# Fitting a minibinder to a FeeM-domain protein

A methionine with aromatic neighbours marks a hydrophobic patch on the target, an N-acyl amino acid synthase FeeM catalytic core domain-containing protein from Cystobacterineae. The binder is a helical miniprotein of 77 residues.

Target sequence: MRHLVRQGLRWLPQEVQERLVRSLSRIDSASLACVSIKVAESPAELEAAARVLHEGYVHRGLISPHSEGVQVTPHLLLPSTVILVAKVADEVVGTVSLHVDSPQGLPLDKTFADVVGKLRAQGRRLAEVGALCIARRHRSVGVVQMLNKMVYRTSGLLGVDDMVMTVHPDAEVMYRSFLPTERVGERRRYQGLSEKALAICLRLRVKDAPRELLQRFGSRPSNANPYHFYCVREEPGFQFPAEPDFLERFQGPRARAVAHLARLRPDVIAALGPGERAHLNSVLPFALPHPVAPSRPSRSVPALAYS

Starting binder: MTEKQREKLAKKMEKKLSKMDDKELQNLLFDLAFGGMTQKDVREFLGDDDDDDADTEYDIKDMMLILLLYMFARRNR

The two are predicted to dock like this:
């Protein structure tokens, strides 16, 4: 053990590192049992998710604290952005976002436009996973595992061909160990973040993943079987909203939630470009008040997958 | 991190990890990978009160790999 540490374990081929992770990771039924996943639909749920994001991003130094304590980006104001929340005893303790591709694009277009442009040209329906955050006092492997599972399952329900994500290179081993992701494009600096943020893009072919997980894990006991966990085990409390226009328009509680977030973060609304503002107004059942034009913020924080 | 710094990190980690059960080890692995741990979080975990170590920047991937090796060794003893 110490001899390998001296030599720098980064020398091990990536595949060997991934096999090590797979051999040691467990899916613990007790950790999962208290966690439920829901699509965020109400003002309370969306605000709670935005507060978890704010806490996590401030803690990681990705943003400065905002007085309202909520993190909102322009992409989170699109109805094609599906926000999942993890709840323990009715408290939102974690969140992840699935950005289904639309004419308004994806957050990773800033950094990996060439990669997603190629996939779009191939006719792939894309969704980006980002904004995975867990409330610090509720750190639990079960919350992370359930969020990762249900964002994957939601992609399948929505007919997504490829899930894409921007991750720090150091996180690649964990992502590739459990889901059959592949690196696409070359590592590069993340656009609009700190000068030292490196990024890679990972792609998961949603429809191929069950076969690959079965081949890799199908013979394992249930506590070490990602195929069973991601593809077989049912989560009977989870339902994707039935509204036929869910991805196209904000309606009902969701529309009120967006209006509430816009009131808490008028600076985000003021900083929208003309096309973004016109689109936001077109997807709400009411017009938002035009805020007074404050000093323009430099840029919205992109929705990163975990590094 | 230098070879010497990695050895010191591994020693500090072994001391902390030996007091953790398998569930706690799994939680730490996922925190290192997905939990957004900062250098402050790492120093608090390791108990770095020594002035000589106060400014050390720990490599999170090195910590994950040390943890994985520890878990492998413990499982196979």

All structures and changes in binding here come from computation, and none is an experimental observation. Each variant makes replacements in the current lead, the best binder design so far.

## Helix 4 and the hydrophobic patch

Problem. Binder Leu68 rests against target Leu20, Val21 and Leu24, while Ala73, also in helix 4, has no stable partner. Would L68F/A73M be a predicted gain or loss for binding?

Solution. A predicted loss, so the starting design stays. Phe68 adds target Met174 and Met73 reaches target Met1, but binder Gln26 and Phe72 lose contacts. The extra bulk may unsettle the surrounding fit.

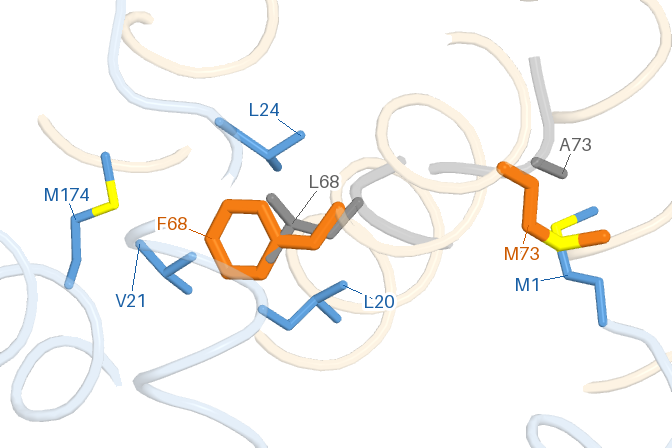
L68F/A73M near target Met1, Leu20, Val21, Leu24 and Met174, with old side chains gray, new ones orange and target residues blue. Dashes in these pictures mark polar contacts in a single prediction; the text follows the consensus of the predictions, so the two can differ.

Problem. In helix 2, binder Ala33 touches target Met174, and Phe34 meets target Val144, Met174 and Tyr175. Helix 4's Lys61 lies against target Arg10 and Asp170. Is A33G/F34Y/K61M predicted to bind more strongly?

Solution. Yes, it is predicted to bind more strongly and becomes the current lead. Tyr34 keeps the ring's partners, Gly33 only grazes the target, and Met61 stays against target Asp170. Removing a positive charge beside Arg10 plausibly helps, though no replacement is tested alone.

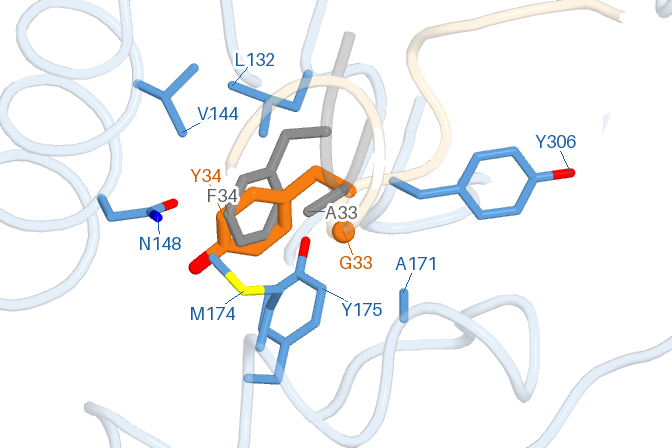
A33G/F34Y beside target Val144, Asn148, Met174 and Tyr175.

## The polar edges

Problem. Binder Asp41, in helix 3, hydrogen-bonds to target His59 and forms a salt bridge with target Arg136. Is D41N expected to enhance or reduce affinity?

Solution. It is expected to reduce affinity and is dropped. Asn41 keeps the His59 hydrogen bond but loses the salt bridge. Since the two side chains are similar in size, the missing charge is the likely cause.

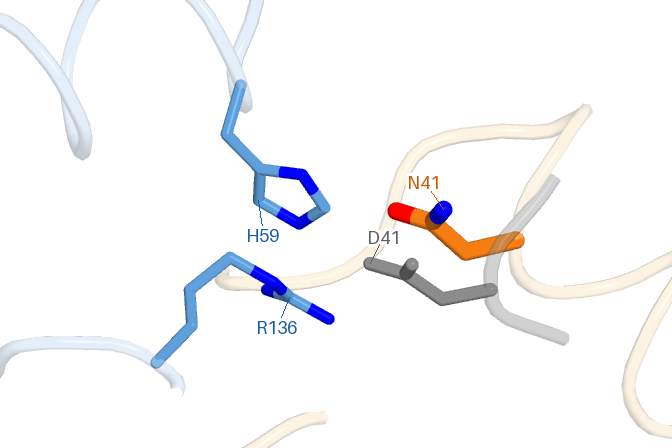
D41N with target His59 and Arg136.

Problem. Binder Arg6, in helix 1, touches target Val5 and Gly8 and hydrogen-bonds to the Val5 backbone. Does R6I leave the target bound more firmly in the model?

Solution. No, modelled binding is far less firm, and Arg6 stays. The variant cannot be placed reliably, so its contacts offer no explanation. Isoleucine's shorter reach and inability to donate a side-chain hydrogen bond may matter.

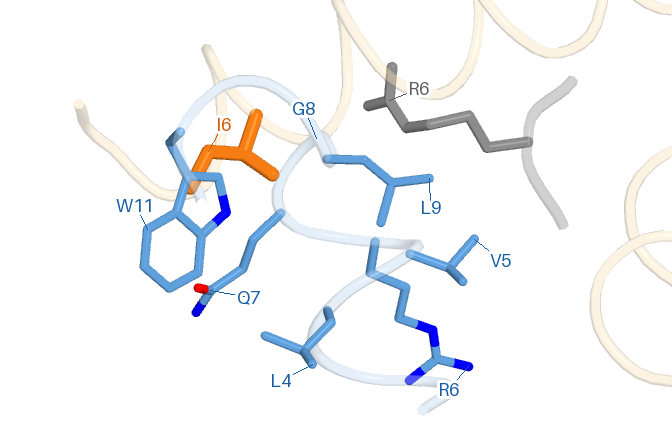
R6I laid onto the earlier design's pose, near target Val5, Gly8 and Leu9.

## The central loop and the helical faces

Problem. Binder Gly36, in the loop after helix 2, makes a backbone hydrogen bond to target Arg139. Would G36L be a computed gain or loss for binding?

Solution. A computed gain, which is carried forward. Leu36 only brushes target Ile134, Arg139 and Val144, while binder Tyr34 gains a hydrogen bond to target Asn148. The benefit may be indirect, with leucine restraining a flexible loop.

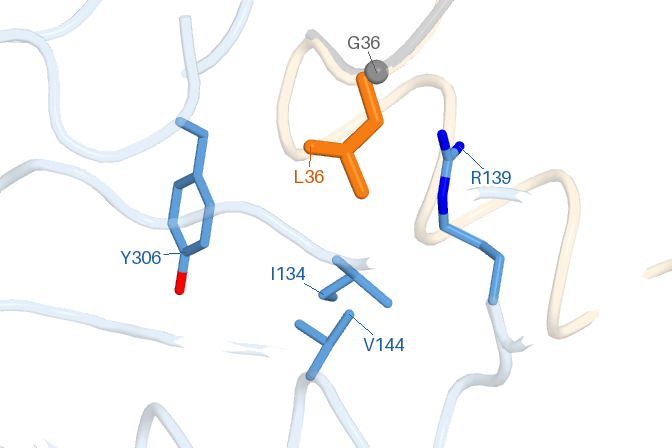
G36L beside target Ile134, Arg139 and Val144.

Problem. Binder Lys11, in helix 1, has no lasting contact. In helix 4, Met64 skims target Val21 and Met174, and Ile66 skims target Met1 and Val5. Is K11Y/M64Y/I66N predicted to bind more strongly?

Solution. No, it is predicted to bind far more weakly and is discarded. Tyr11 finds no partner, Tyr64 meets target Val173, and Asn66 hydrogen-bonds to target Arg6. The binder's own Arg6 loses its bond to target Val5. Polar asparagine may suit this hydrophobic face poorly, but the effects cannot be separated.

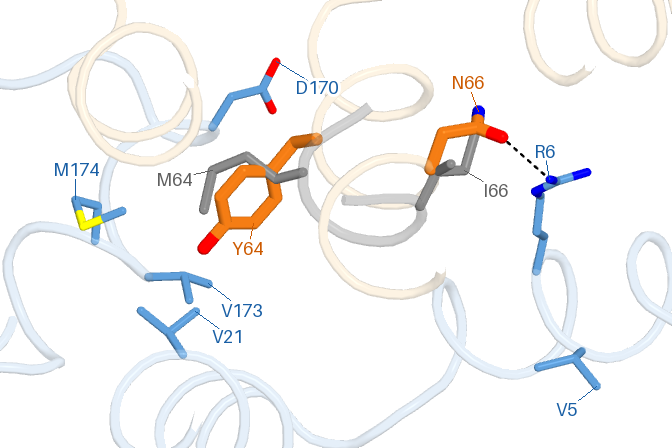
M64Y/I66N near target Val5, Arg6, Val21 and Val173.

Problem. Binder Tyr34 lies against target Val144, Met174 and Tyr175 and bonds to Asn148. Binder Leu68 contacts target Leu20, Val21 and Leu24. Is Y34Q/L68E expected to enhance or reduce affinity?

Solution. It is expected to reduce affinity sharply, so the current lead stands. Gln34 retains only Met174, and Glu68 puts a charge among leucine's former partners. Lost ring packing and the cost of stripping water from a carboxylate could both contribute.

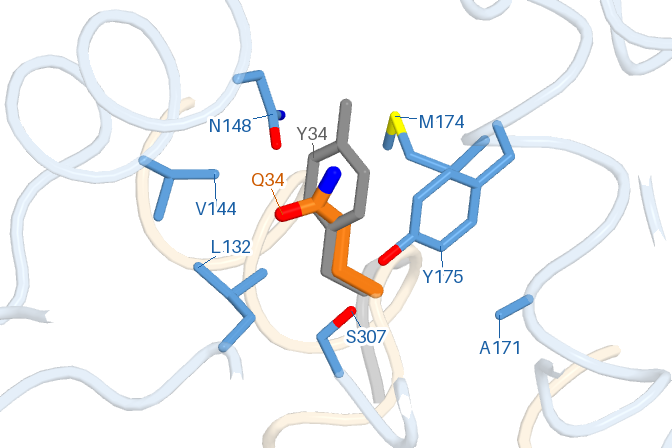
Y34Q with target Val144, Asn148, Met174 and Tyr175.

## Around the target's arginines

Problem. In the current lead, neither Lys11 nor helix 4's Leu65 touches the target consistently. Does K11E/L65A leave the target bound more firmly in the model?

Solution. Yes, modelled binding is firmer, and both replacements are kept. Glu11 forms a salt bridge with target Arg6, and Ala65 lightly meets target Leu9 and Leu12. An acid probably suits this arginine-rich helix, although the smaller alanine may also ease packing.

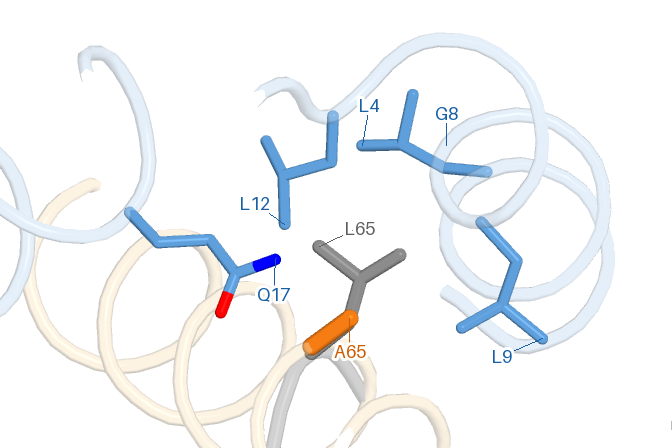
L65A near target Leu9, Leu12 and Gln17.

Problem. Binder Glu3, in helix 1, pairs with target Arg10, and Asp31, in helix 2, leans on target Arg139. Would E3D/D31Y be a predicted gain or loss for binding?

Solution. A predicted gain, giving a new current lead. Asp3 preserves the salt bridge. Tyr31 spreads across target Ile134, Arg139, Ser140 and Val144 and hydrogen-bonds to the Ser140 backbone. That broader contact is a plausible explanation, though D31Y is not tested alone.

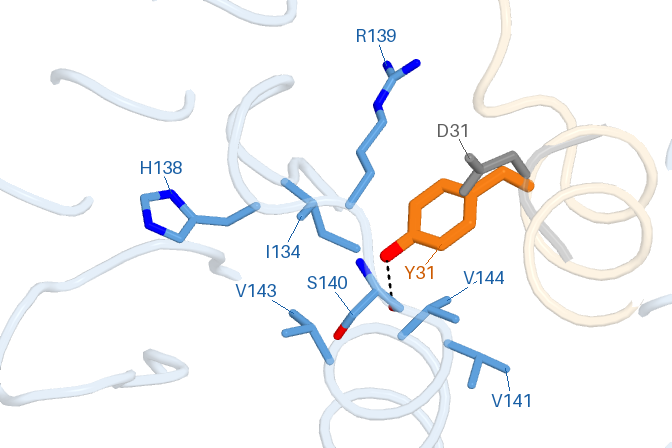
D31Y among target Ile134, Arg139, Ser140 and Val144.

## Helix 2 and the interface rim

Problem. Binder Phe30, in helix 2, nestles among target Ser25, Val141, Val144, Gln145, Met174 and Phe178. Binder Gly33 grazes target Asp170, Ala171 and Met174, and the loop's Gly35 grazes target Arg60 and Ala171. Is F30H/G33Y/G35I predicted to bind more strongly?

Solution. No, predicted binding is far weaker, and the variant is dropped. His30 hydrogen-bonds to Ser25 and Gln145 but loses Val144 and Met174. Tyr33 meets target Val173 and Met174, and Ile35 meets target Leu132 and Ile134, while binder Tyr31, Tyr34 and Leu36 lose contacts. A polar ring in a greasy pocket, crowding, or both may be responsible.

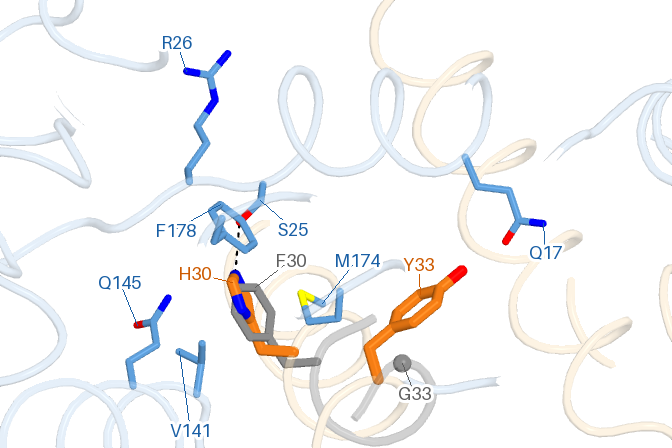
F30H/G33Y with target Ser25, Val141, Gln145, Met174 and Phe178.

Problem. Binder loop residue Thr38 touches target His59 and Arg60, hydrogen-bonding to the histidine. Is T38N expected to enhance or reduce affinity?

Solution. It is expected to do neither, so Thr38 stays. Asn38 still touches His59 and bonds to its backbone, suggesting that either small polar residue serves.

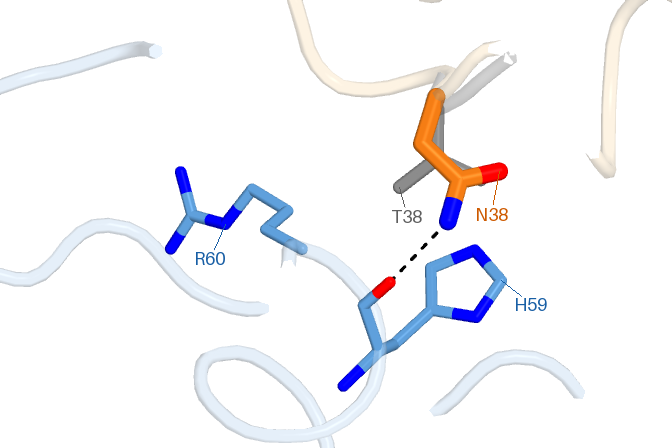
T38N beside target His59 and Arg60.

Problem. Binder Glu7, in helix 1, rests against target Arg6. Does E7Q leave the target bound more firmly in the model?

Solution. No, modelled binding is about as firm, and Glu7 remains. Gln7 has no persistent partner, so the original contact probably contributes little.

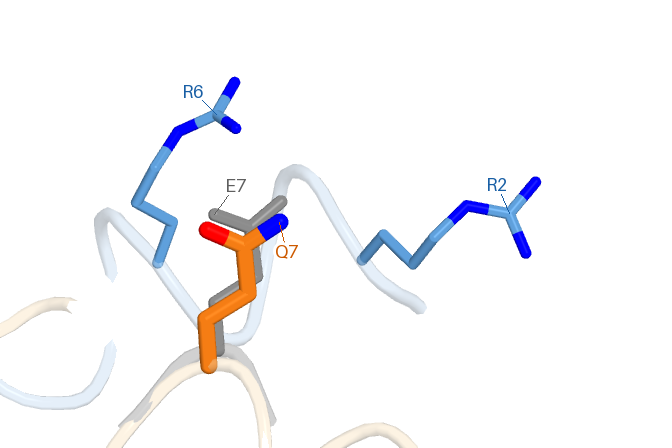
E7Q near target Arg2 and Arg6.

## Along helices 2 and 4

Problem. Binder Gly33 sits lightly against target Asp170, Ala171 and Met174, and binder Met61 contacts Asp170. Would G33I/M61Y be a computed gain or loss for binding?

Solution. A large computed loss, so neither is kept. Ile33 meets target Met174 and Phe178. Tyr61 contacts target Asp170, Ala171 and Met174, bonding to the Ala171 backbone. Meanwhile, binder Phe30 loses target Val144, Gln145 and Met174, suggesting that added bulk at either position displaces its ring.

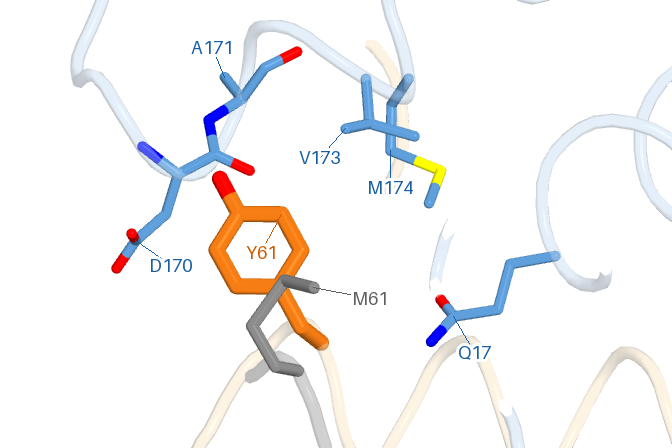
M61Y with target Asp170, Ala171 and Met174.

Problem. Binder Leu29, in helix 2, touches target Ser25, and Ile60, in helix 4, touches target Asp170. Is L29F/I60T predicted to bind more strongly?

Solution. No, it is predicted to bind more weakly and is set aside. Phe29 adds target Val21 and Met174, and Thr60 hydrogen-bonds to Asp170. These contacts do not explain the decline.

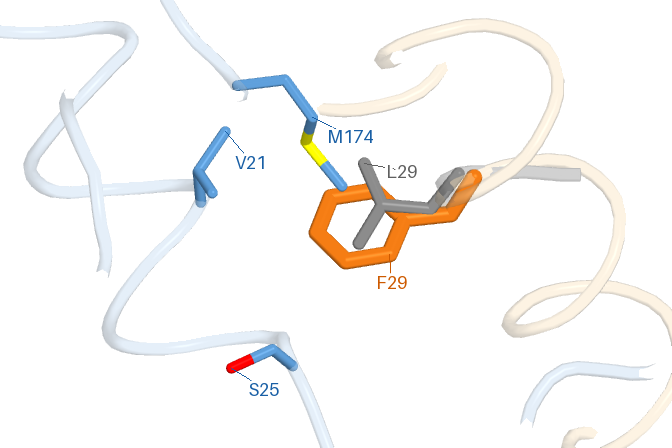
L29F beside target Val21, Ser25 and Met174.

Problem. In helix 4, binder Tyr70 meets target Met1, and Phe72 meets target Leu20. Is Y70W/F72Y expected to enhance or reduce affinity?

Solution. Expected affinity is about the same, and the current lead stays. Both rings keep their partners, and binder Arg77 also reaches target Met1. These positions seem to tolerate aromatic exchanges.

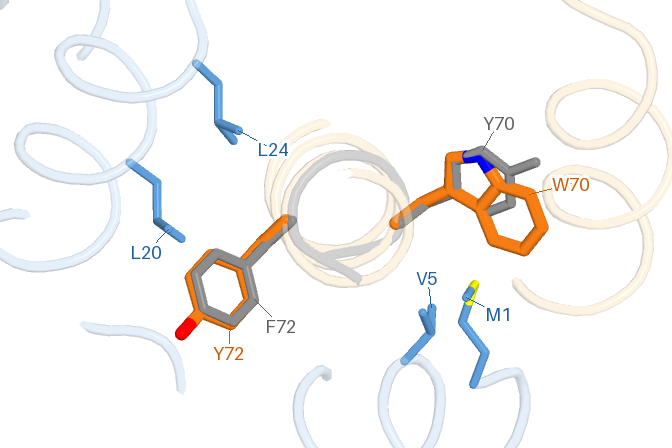
Y70W/F72Y near target Met1, Val5, Leu20 and Leu24.

## The whole interface

The best design carries E3D/K11E/D31Y/A33G/F34Y/G36L/K61M/L65A. It is predicted to bind far better than the start, with a confidently modelled interface.

Final binder: MTDKQREKLAEKMEKKLSKMDDKELQNLLFYLGYGLMTQKDVREFLGDDDDDDADTEYDIMDMMAILLLYMFARRNR

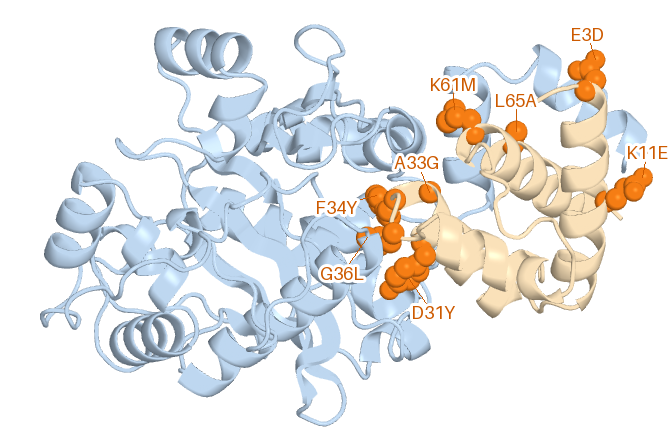
The final complex, with the target pale blue, the binder pale orange and side chains that differ from the start as orange spheres.

The predictions favor aromatic side chains at binder positions 30, 31 and 34, covering the patch around target Val144 and Met174, with glycine at 33 and leucine at 36. On helix 4, they favor leucine at 68 against target Leu20 and Val21, within a largely hydrophobic face that includes binder Met61, Ala65 and Ile66.

At the edges, they favor keeping binder Arg6 and Asp41, the latter paired with target Arg136. Acids at binder positions 3 and 11 meet target Arg10 and Arg2 in the final model, and either threonine or asparagine serves at 38.

The predictions disfavor neutralizing binder Asp41 or putting isoleucine at position 6. With less certainty, because these replacements come in combinations, they also disfavor bulk at 33 and more polar side chains at 30, 66 and 68, as well as losing the ring at 34.